# A nanobody against a cyclophilin-like protein

The starting design is a 114-residue nanobody that sits across a helix and several strands of its target, a cyclophilin-like domain-containing protein from Bacillota. CDR2 lies along the strands, while CDR1 and CDR3 meet at the helix. All structures and binding effects here are computed predictions, not measurements.

Target sequence: MKWIKYLSMMVMSLTLCACTTSKSLSLVTSFDDKVTITLDTTDGYDIKYRDDLLTILLDKQVQMEGVLVSGEGVEDFLNSLRERYSFEQAKAPFVYEWCEEQGETMILCPLQYGRLALVFSSLQEHEQVRPILERLSFSLYD

Starting nanobody: QVQLVESGGGLVQVGGSLRLSCVVSGSSSALALFGWYRQAPGKRREMVADIFLTILKNYAGSVKGRFTISRDNAKKTSYLQMNNVKPEDTGVYYCRLFSGGWYWGQGTQVTVSS

The predicted pose of the binder on its target:
Amino acid sequence: MKWIKYLSMMVMSLTLCACTTSKSLSLVTSFDDKVTITLDTTDGYDIKYRDDLLTILLDKQVQMEGVLVSGEGVEDFLNSLRERYSFEQAKAPFVYEWCEEQGETMILCPLQYGRLALVFSSLQEHEQVRPILERLSFSLYD
Amino acid sequence: QVQLVESGGGLVQVGGSLRLSCVVSGSSSALALFGWYRQAPGKRREMVADIFLTILKNYAGSVKGRFTISRDNAKKTSYLQMNNVKPEDTGVYYCRLFSGGWYWGQGTQVTVSS
Repeated sequence: MKWIKYLSMMVMSLTLCACTTSKSLSLVTSFDDKVTITLDTTDGYDIKYRDDLLTILLDKQVQMEGVLVSGEGVEDFLNSLRERYSFEQAKAPFVYEWCEEQGETMILCPLQYGRLALVFSSLQEHEQVRPILERLSFSLYD
Repeated sequence: QVQLVESGGGLVQVGGSLRLSCVVSGSSSALALFGWYRQAPGKRREMVADIFLTILKNYAGSVKGRFTISRDNAKKTSYLQMNNVKPEDTGVYYCRLFSGGWYWGQGTQVTVSS
């Protein structure tokens, strides 16, 4: 009787200790590019994907939006943004470009030159966005 | 095949309002940037507004404060709300989209009359 209760509590404890510290989204583009996006979800962070839109949340409040852009026109698209805005290069665990206009931030993350990029937007300044980007990682599969 | 279909154009009086819609069909990639452009007779096509993702919006100076761009991802639709229209707003309005490549709609006529 008591050891069965301990086994039940151990199963419940293992279930609770199996709480994830990260969340991964595996996406396949219409051009058959395969990307896994992983977020460190500690400290109340979450990532969701719905209607081709990524959202990164802190305590259920949207912090960033993102889209995965793909196809042969990706570099022309990124260059059109670089012509309109003054991007700076930075590094989280990955190299990215950012620009800030009136306290709002645009992020460009080229993943595969000319074919694949992640782009983000936030209503927060780059200083507030950078710690969120440090929680992200990407894996590419071909 | 990606197709963009504009609607909501027509005749509007000076100071009036119109709402344009652009519906995307056949898209094979995420919808990163919607834009609205216009072309008056004898003039070049010019940018009116665009929206990056859902929140970062840019406007031509001539329409800022009068027009509002928005989008609905679930419906794959962009909207241009045109308020307090002026005679110089007359023209053909085109939506533009990046989705794996650049696409244009066929346009919708807006005519502002006094």

Numbering runs sequentially along each chain and follows no antibody scheme. The binder's A32, L33, F52, F98 and W102 gather around the target's helical F77, and its D50 forms a salt bridge with target R84. Each mutant is made from the best design so far, called the reference, and compared with it.

## The CDR1 and CDR2 margins

Does swapping S to T at position 28 damage binding? It doesn't; predicted binding is stable. The binder's serine hydrogen-bonds to target S30, whereas threonine only grazes it. That bond seems to contribute little, and the starting design remains the reference.

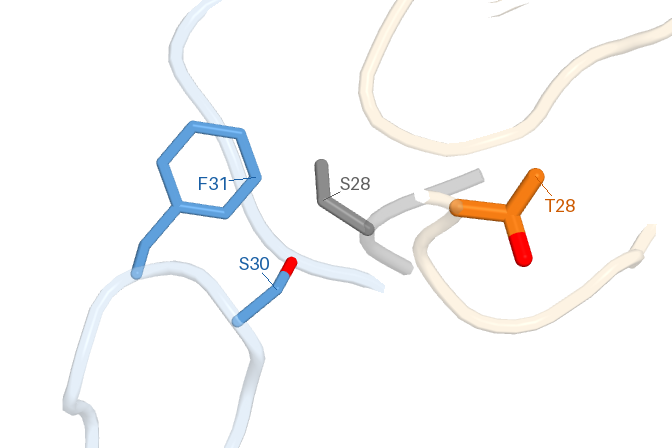
The S to T swap at position 28 near target S30 and F31, with the old side chain gray, the new one orange and target residues blue. Dashes in these pictures mark polar contacts in a single prediction; the discussion ignores those that don't recur across predictions.

With L to I at position 56, does the mutant bind more tightly than the reference? Yes, it is predicted to, and it becomes the new reference. Leucine touches target E104, M106 and S121, and isoleucine keeps the latter two. Elsewhere, binder F52 reaches target L81, binder I55 meets target E65, and framework N73 hydrogen-bonds to the backbone of target D51. Isoleucine branches closer to the backbone and may settle the loop, letting its neighbors fit better.

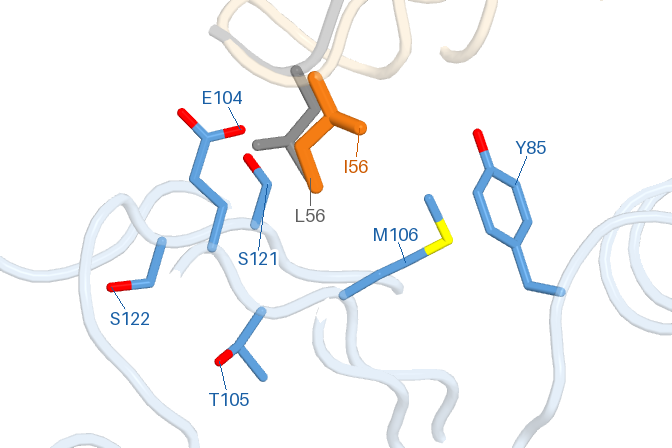
The L to I swap at position 56, beside target E104, M106 and S121.

## CDR3 and the target helix

If a mutant with S to H at position 29, N to D at 58 and F to Y at 98 were built, would it beat the reference? Probably not; it is predicted to fall far short. H29 rests against target S30, which serine only brushed. D58 trades a hydrogen bond to target Y85 for a salt bridge with R84. Y98 keeps target F77 and bonds to the G73 backbone, but loses phenylalanine's contacts with V69 and V74. The new polar links may not repay the lost nonpolar contact, though no single swap can be blamed.

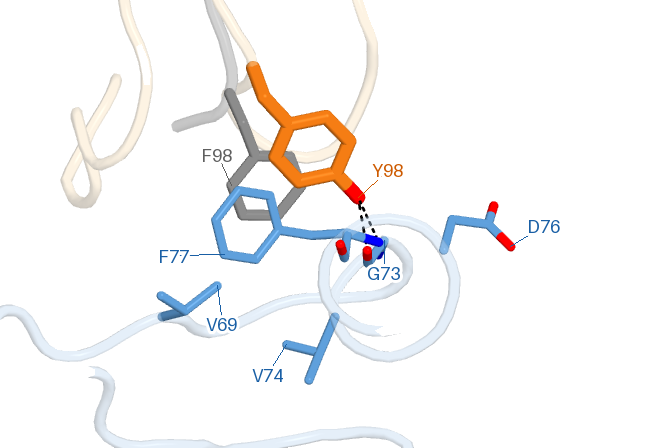
The F to Y swap at position 98, among target V69, G73, V74, D76 and F77.

What does F to N at position 98 do to binding? Essentially nothing, by prediction, so the reference stays. Of the target's V69, G73, V74 and F77, asparagine keeps only F77, which binder W102 no longer touches. Meanwhile, binder K76 gains a salt bridge with target D52, and binder G100 a backbone hydrogen bond with target G73. These may offset the missing ring.

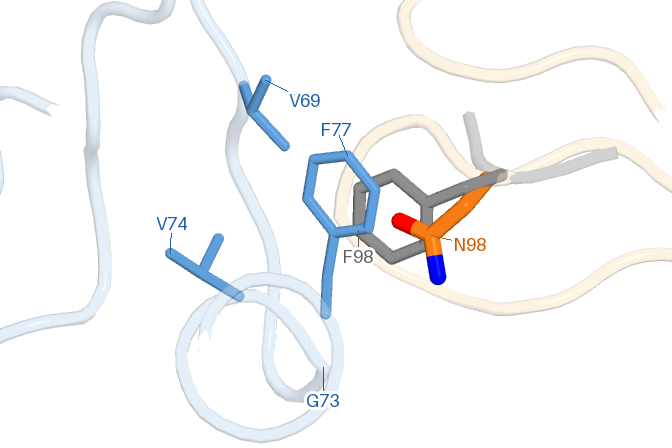
The F to N swap at position 98, facing target V69, G73, V74 and F77.

Would F to V at position 98 make a stronger or weaker binder? A much weaker one, in the model. Valine also keeps only target F77, but without the gains seen with asparagine. Binder L33 also loses target F77, and binder F52 loses target L81. Since asparagine is tolerated, small size alone is an unlikely cause; valine's branching next to the backbone may suit this spot poorly.

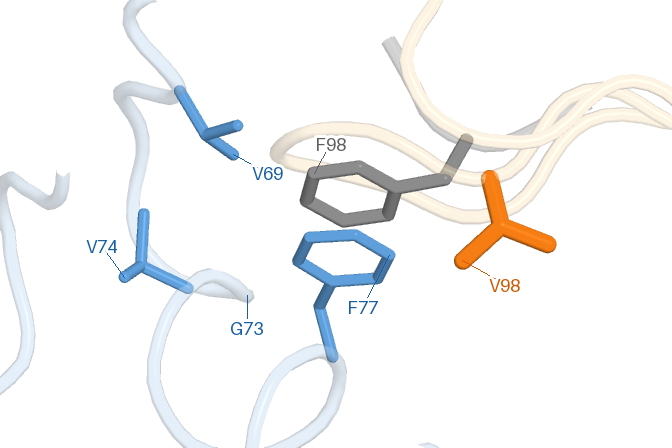
The F to V swap at position 98, facing target V69, G73, V74 and F77.

Does combining A to G at position 32, L to R at 33 and F to T at 98 harm binding? It does; predicted binding suffers badly, and the nanobody takes a different pose. All three positions leave target F77. G32 bonds through its backbone to target E65, R33 forms a salt bridge with target D51, and T98 lies against target L53. Stripping so much nonpolar surface from around F77 plausibly removes an anchor.

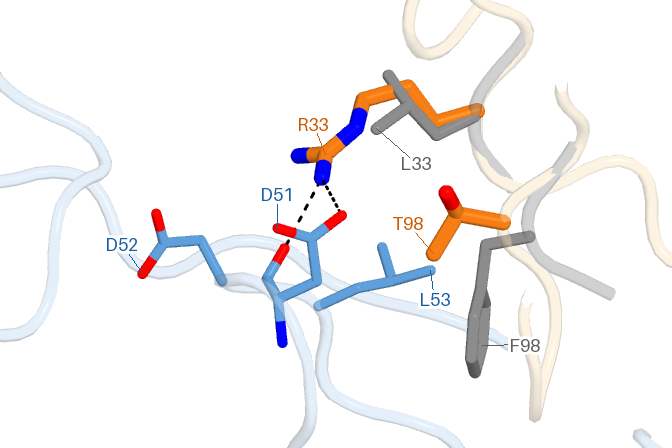
The F to T swap at position 98 and L to R at 33 near target D51, D52 and L53, with the old binder laid onto the new pose.

## CDR2 and the target strands

Does the mutant with T to K at position 54 hold the target more tightly? No; modelled binding is far weaker. Threonine hydrogen-bonds to target E65, and lysine replaces that bond with a salt bridge. Binder I55 loses E65, and binder F98 loses target V74. Opposite charges look attractive, but a long, flexible lysine may position the loop less well than a short threonine.

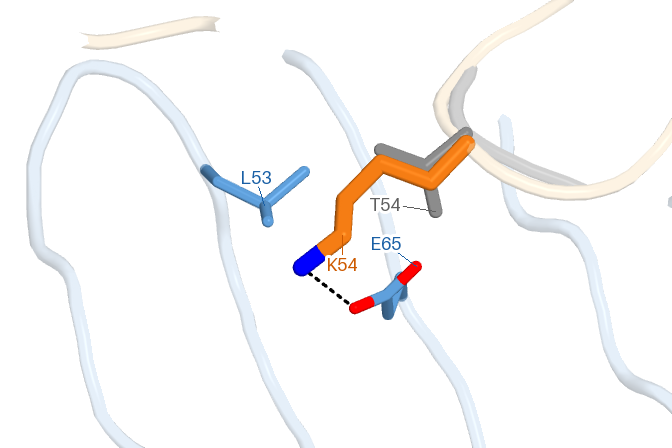
The T to K swap at position 54, beside target L53 and E65.

Would a mutant carrying L to N at position 53, I to K at 56 and F to V at 98 outdo the reference? Probably not; its predicted binding is far worse. The model cannot place it reliably, so its contacts are unknown. In the reference, binder L53 covers target E65 to V67 and V119 to S121, while binder I56 touches target M106 and S121. Polar replacements probably suit that surface poorly, but V98 is already costly alone.

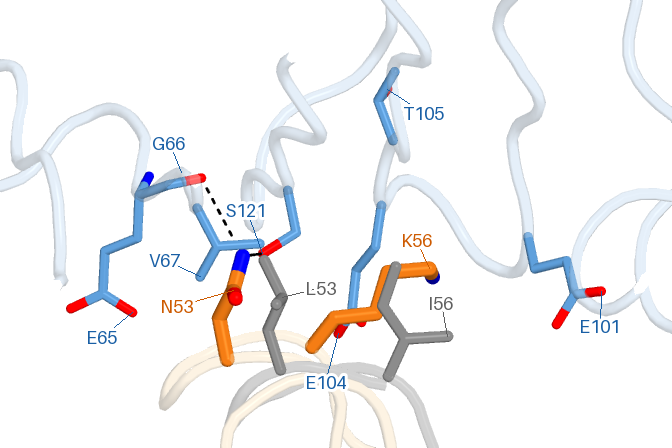
The swaps L to N at position 53 and I to K at 56, shown with target E65, V67, E104 and S121.

How does N to L at position 58 affect binding? It is predicted to weaken it. Leucine still touches target Y85 but cannot make asparagine's hydrogen bond, and binder A30 loses target V67. A polar partner seems to suit this tyrosine better than nonpolar contact alone.

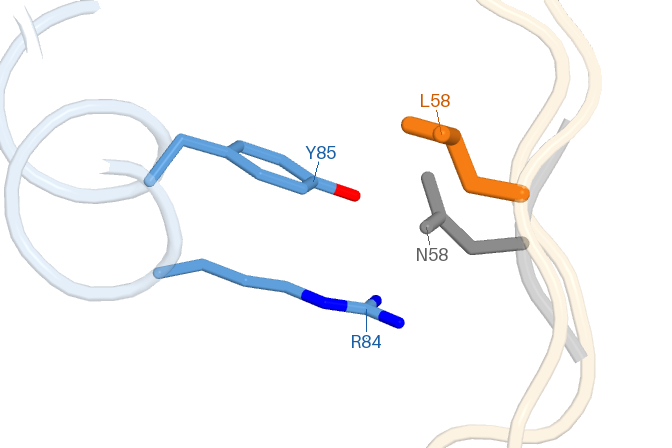
The N to L swap at position 58, beside target R84 and Y85.

Is the binder stronger or weaker with A to V at position 32, T to P at 54 and I to L at 56? Far weaker, the prediction says. V32 adds target V67 and V69 to its contact with F77, and L56 touches the same residues as isoleucine. P54 lies against target L53 and E65 but cannot keep the hydrogen bond to E65, and binder F52 loses target F77 and S121. Proline may distort the loop, though this mutant also undoes the helpful swap at 56.

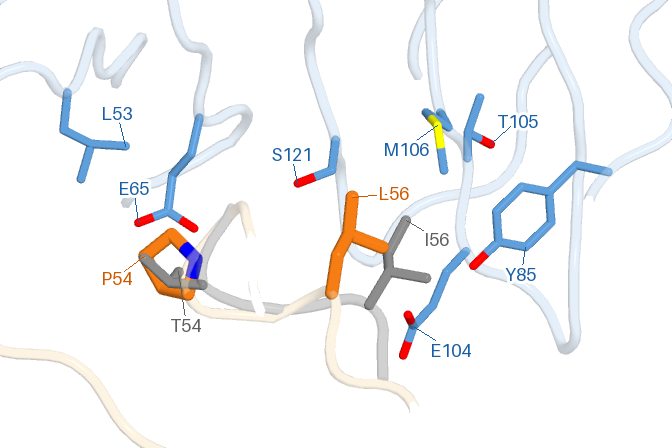
The swaps I to L at position 56 and T to P at 54, with target L53, E65, M106 and S121.

Do F to Q at position 52, L to V at 53 and I to N at 55 together impair binding? They do, severely, according to the model. F52 sits among target F77, L81, M106, V119 and S121, whereas glutamine only skims L81 and M106. V53 keeps just target V67, and N55 has no lasting contact where isoleucine covered target E65 and S121 to L123. Binder T54 also loses its hydrogen bond to E65. Lost nonpolar bulk is a likely cause, but the swaps cannot be separated.

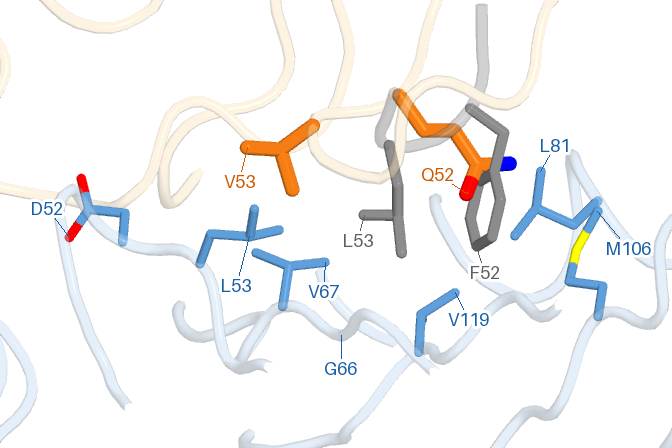
The swaps L to V at position 53 and F to Q at 52, with target V67, L81, M106 and V119.

## CDR1 and its surroundings

Does A to G at position 30 give tighter binding than the reference? Yes, predicted binding improves, and this mutant becomes the reference. Alanine's contact with target V67 gives way to a backbone-to-backbone hydrogen bond with target L68. Binder S28 and S29 gain hydrogen bonds to target S30 and S70, respectively, and binder A32 reaches V67. Glycine probably lets the loop approach the strand, outweighing lost contacts such as binder F52 with target F77.

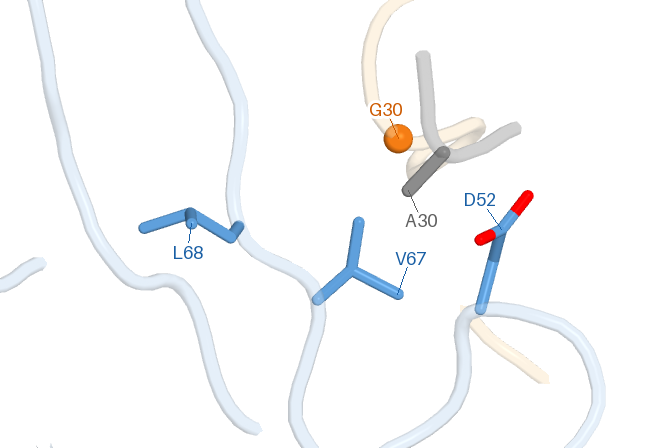
The A to G swap at position 30, near target D52, V67 and L68.

Suppose S to D at position 29, L to V at 53 and G to S at 100 were made together: would the mutant surpass the reference? Most likely yes, by prediction, and all three swaps carry forward. Serine 29 bonds to the backbone of target S70; aspartate hydrogen-bonds to both S30 and S70 and touches target T29. V53 gives up target E65 and S121 but keeps G66, V67 and F120 and adds V119. Binder F52 reaches target L108, and binder T54 bonds to target S121. S100 loses glycine's backbone bond to target G73 and makes only faint contact. The richer polar network and refitted CDR2 may both help, but no swap is isolated.

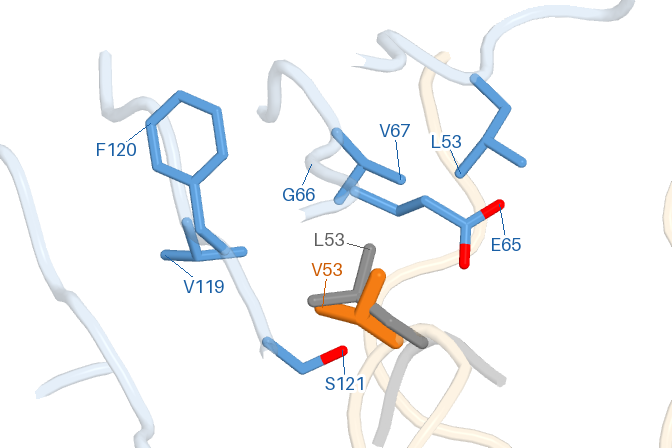
The L to V swap at position 53, against target G66, V67, V119 and F120.

What follows from S to T at position 28, D to S at 50 and S to L at 100? Computed binding becomes much weaker. Position 28 stays marginal, and L100 now leans on target F31. S50 loses aspartate's salt bridge with target R84, while binder F52 loses target L108 and binder V53 loses target G66 and V119. The missing charge is a reasonable suspect, since T28 was neutral earlier, but L100 could also contribute.

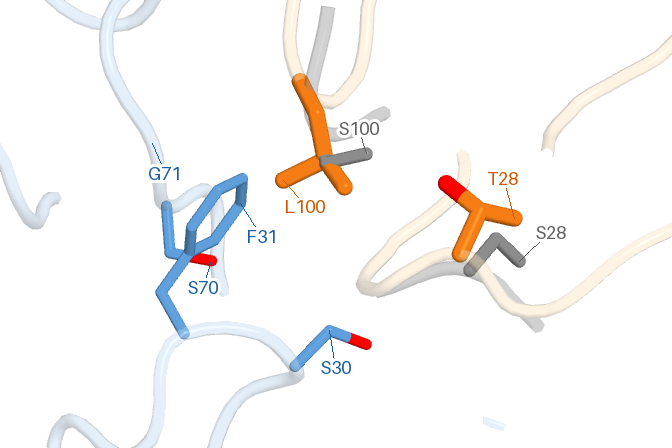
The swaps S to L at position 100 and S to T at 28, near target S30, F31 and S70.

## The helix and the neighboring strands

Would you call the mutant with F to I at position 98 stronger or weaker? Weaker, as modelled. In this reference the ring touches target V69, G73 and F77, and isoleucine keeps only F77. Binder L33 loses F77 too, as it does with valine at 98, and binder D29 fits less closely against target T29 and S30. This again suggests that branching next to the backbone is unwelcome here.

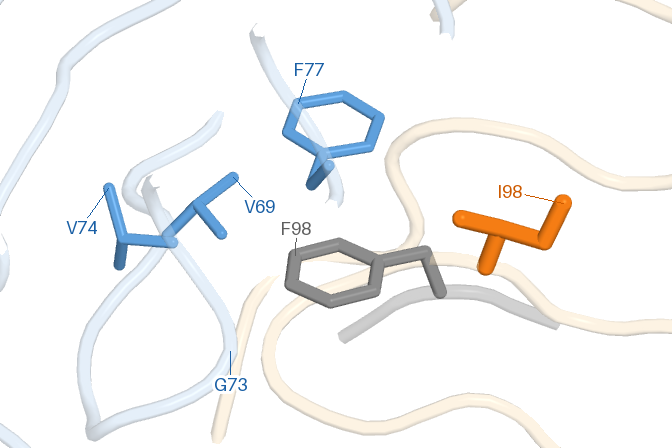
The F to I swap at position 98, facing target V69, G73, V74 and F77.

Is binding hurt by V to W at position 53, T to N at 54 and W to Y at 102? It is; predicted binding drops sharply. W53 hydrogen-bonds to target E65 but loses valine's contacts with V119 and F120. N54 gives up threonine's hydrogen bonds to target E65 and S121, and Y102 shifts from target F77 to G73 and D76. The backbone bond between binder G30 and target L68 also disappears. The bulky tryptophan may push the loops out of place, though the other swaps could share the blame.

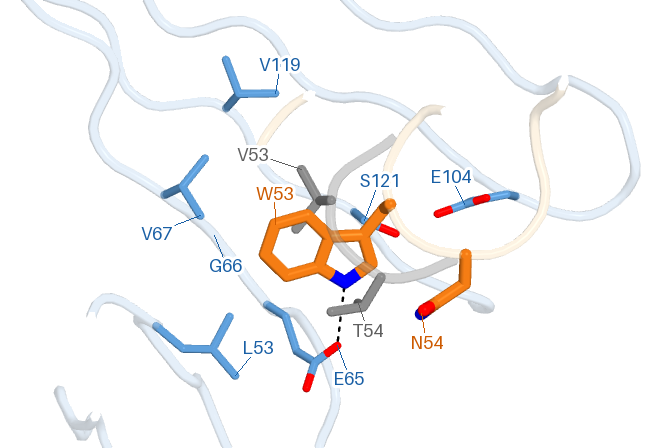
The swaps V to W at position 53 and T to N at 54, with target E65, V67, V119 and S121.

## What the target wants

The best design overall carries S to D at position 29, A to G at 30, L to V at 53, L to I at 56 and G to S at 100. It is predicted to bind far better than the starting design, with a confidently modelled interface.

Final nanobody: QVQLVESGGGLVQVGGSLRLSCVVSGSSDGLALFGWYRQAPGKRREMVADIFVTIIKNYAGSVKGRFTISRDNAKKTSYLQMNNVKPEDTGVYYCRLFSSGWYWGQGTQVTVSS

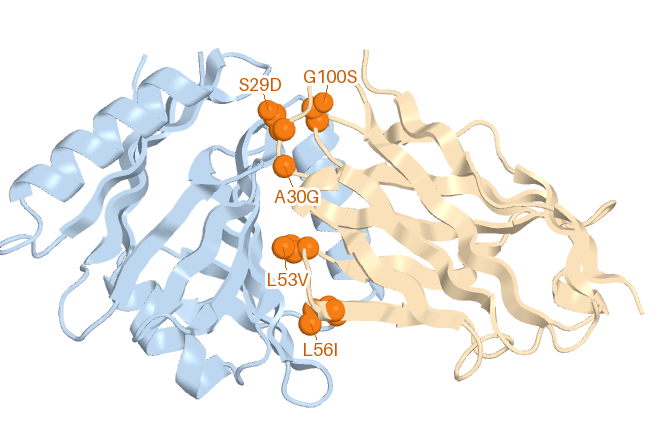
The whole final complex, with the target pale blue, the binder pale orange and side chains that differ from the start as orange spheres.

The predictions favor a nonpolar core edged with well-placed polar contacts. In the core, binder F52 sits among target L81, M106, L108 and V119, with medium-sized aliphatic residues at 53, 55 and 56 along the strands. Isoleucine is preferred to leucine at 56. Binder A32, L33, F98 and W102 surround target F77, although asparagine is tolerated at 98.

At the edges, they favor glycine at 30 for a backbone bond to target L68, threonine at 54 for target E65 and S121, and asparagine at 58 for target Y85. Aspartates at 29, facing target S30 and S70, and at 50, facing target R84, are supported only by combined swaps.

The predictions argue against valine or isoleucine at 98, lysine at 54, leucine at 58, and making several core positions polar at once. A new salt bridge or extra contact is no guarantee of better predicted binding when the neighboring residues lose their fit.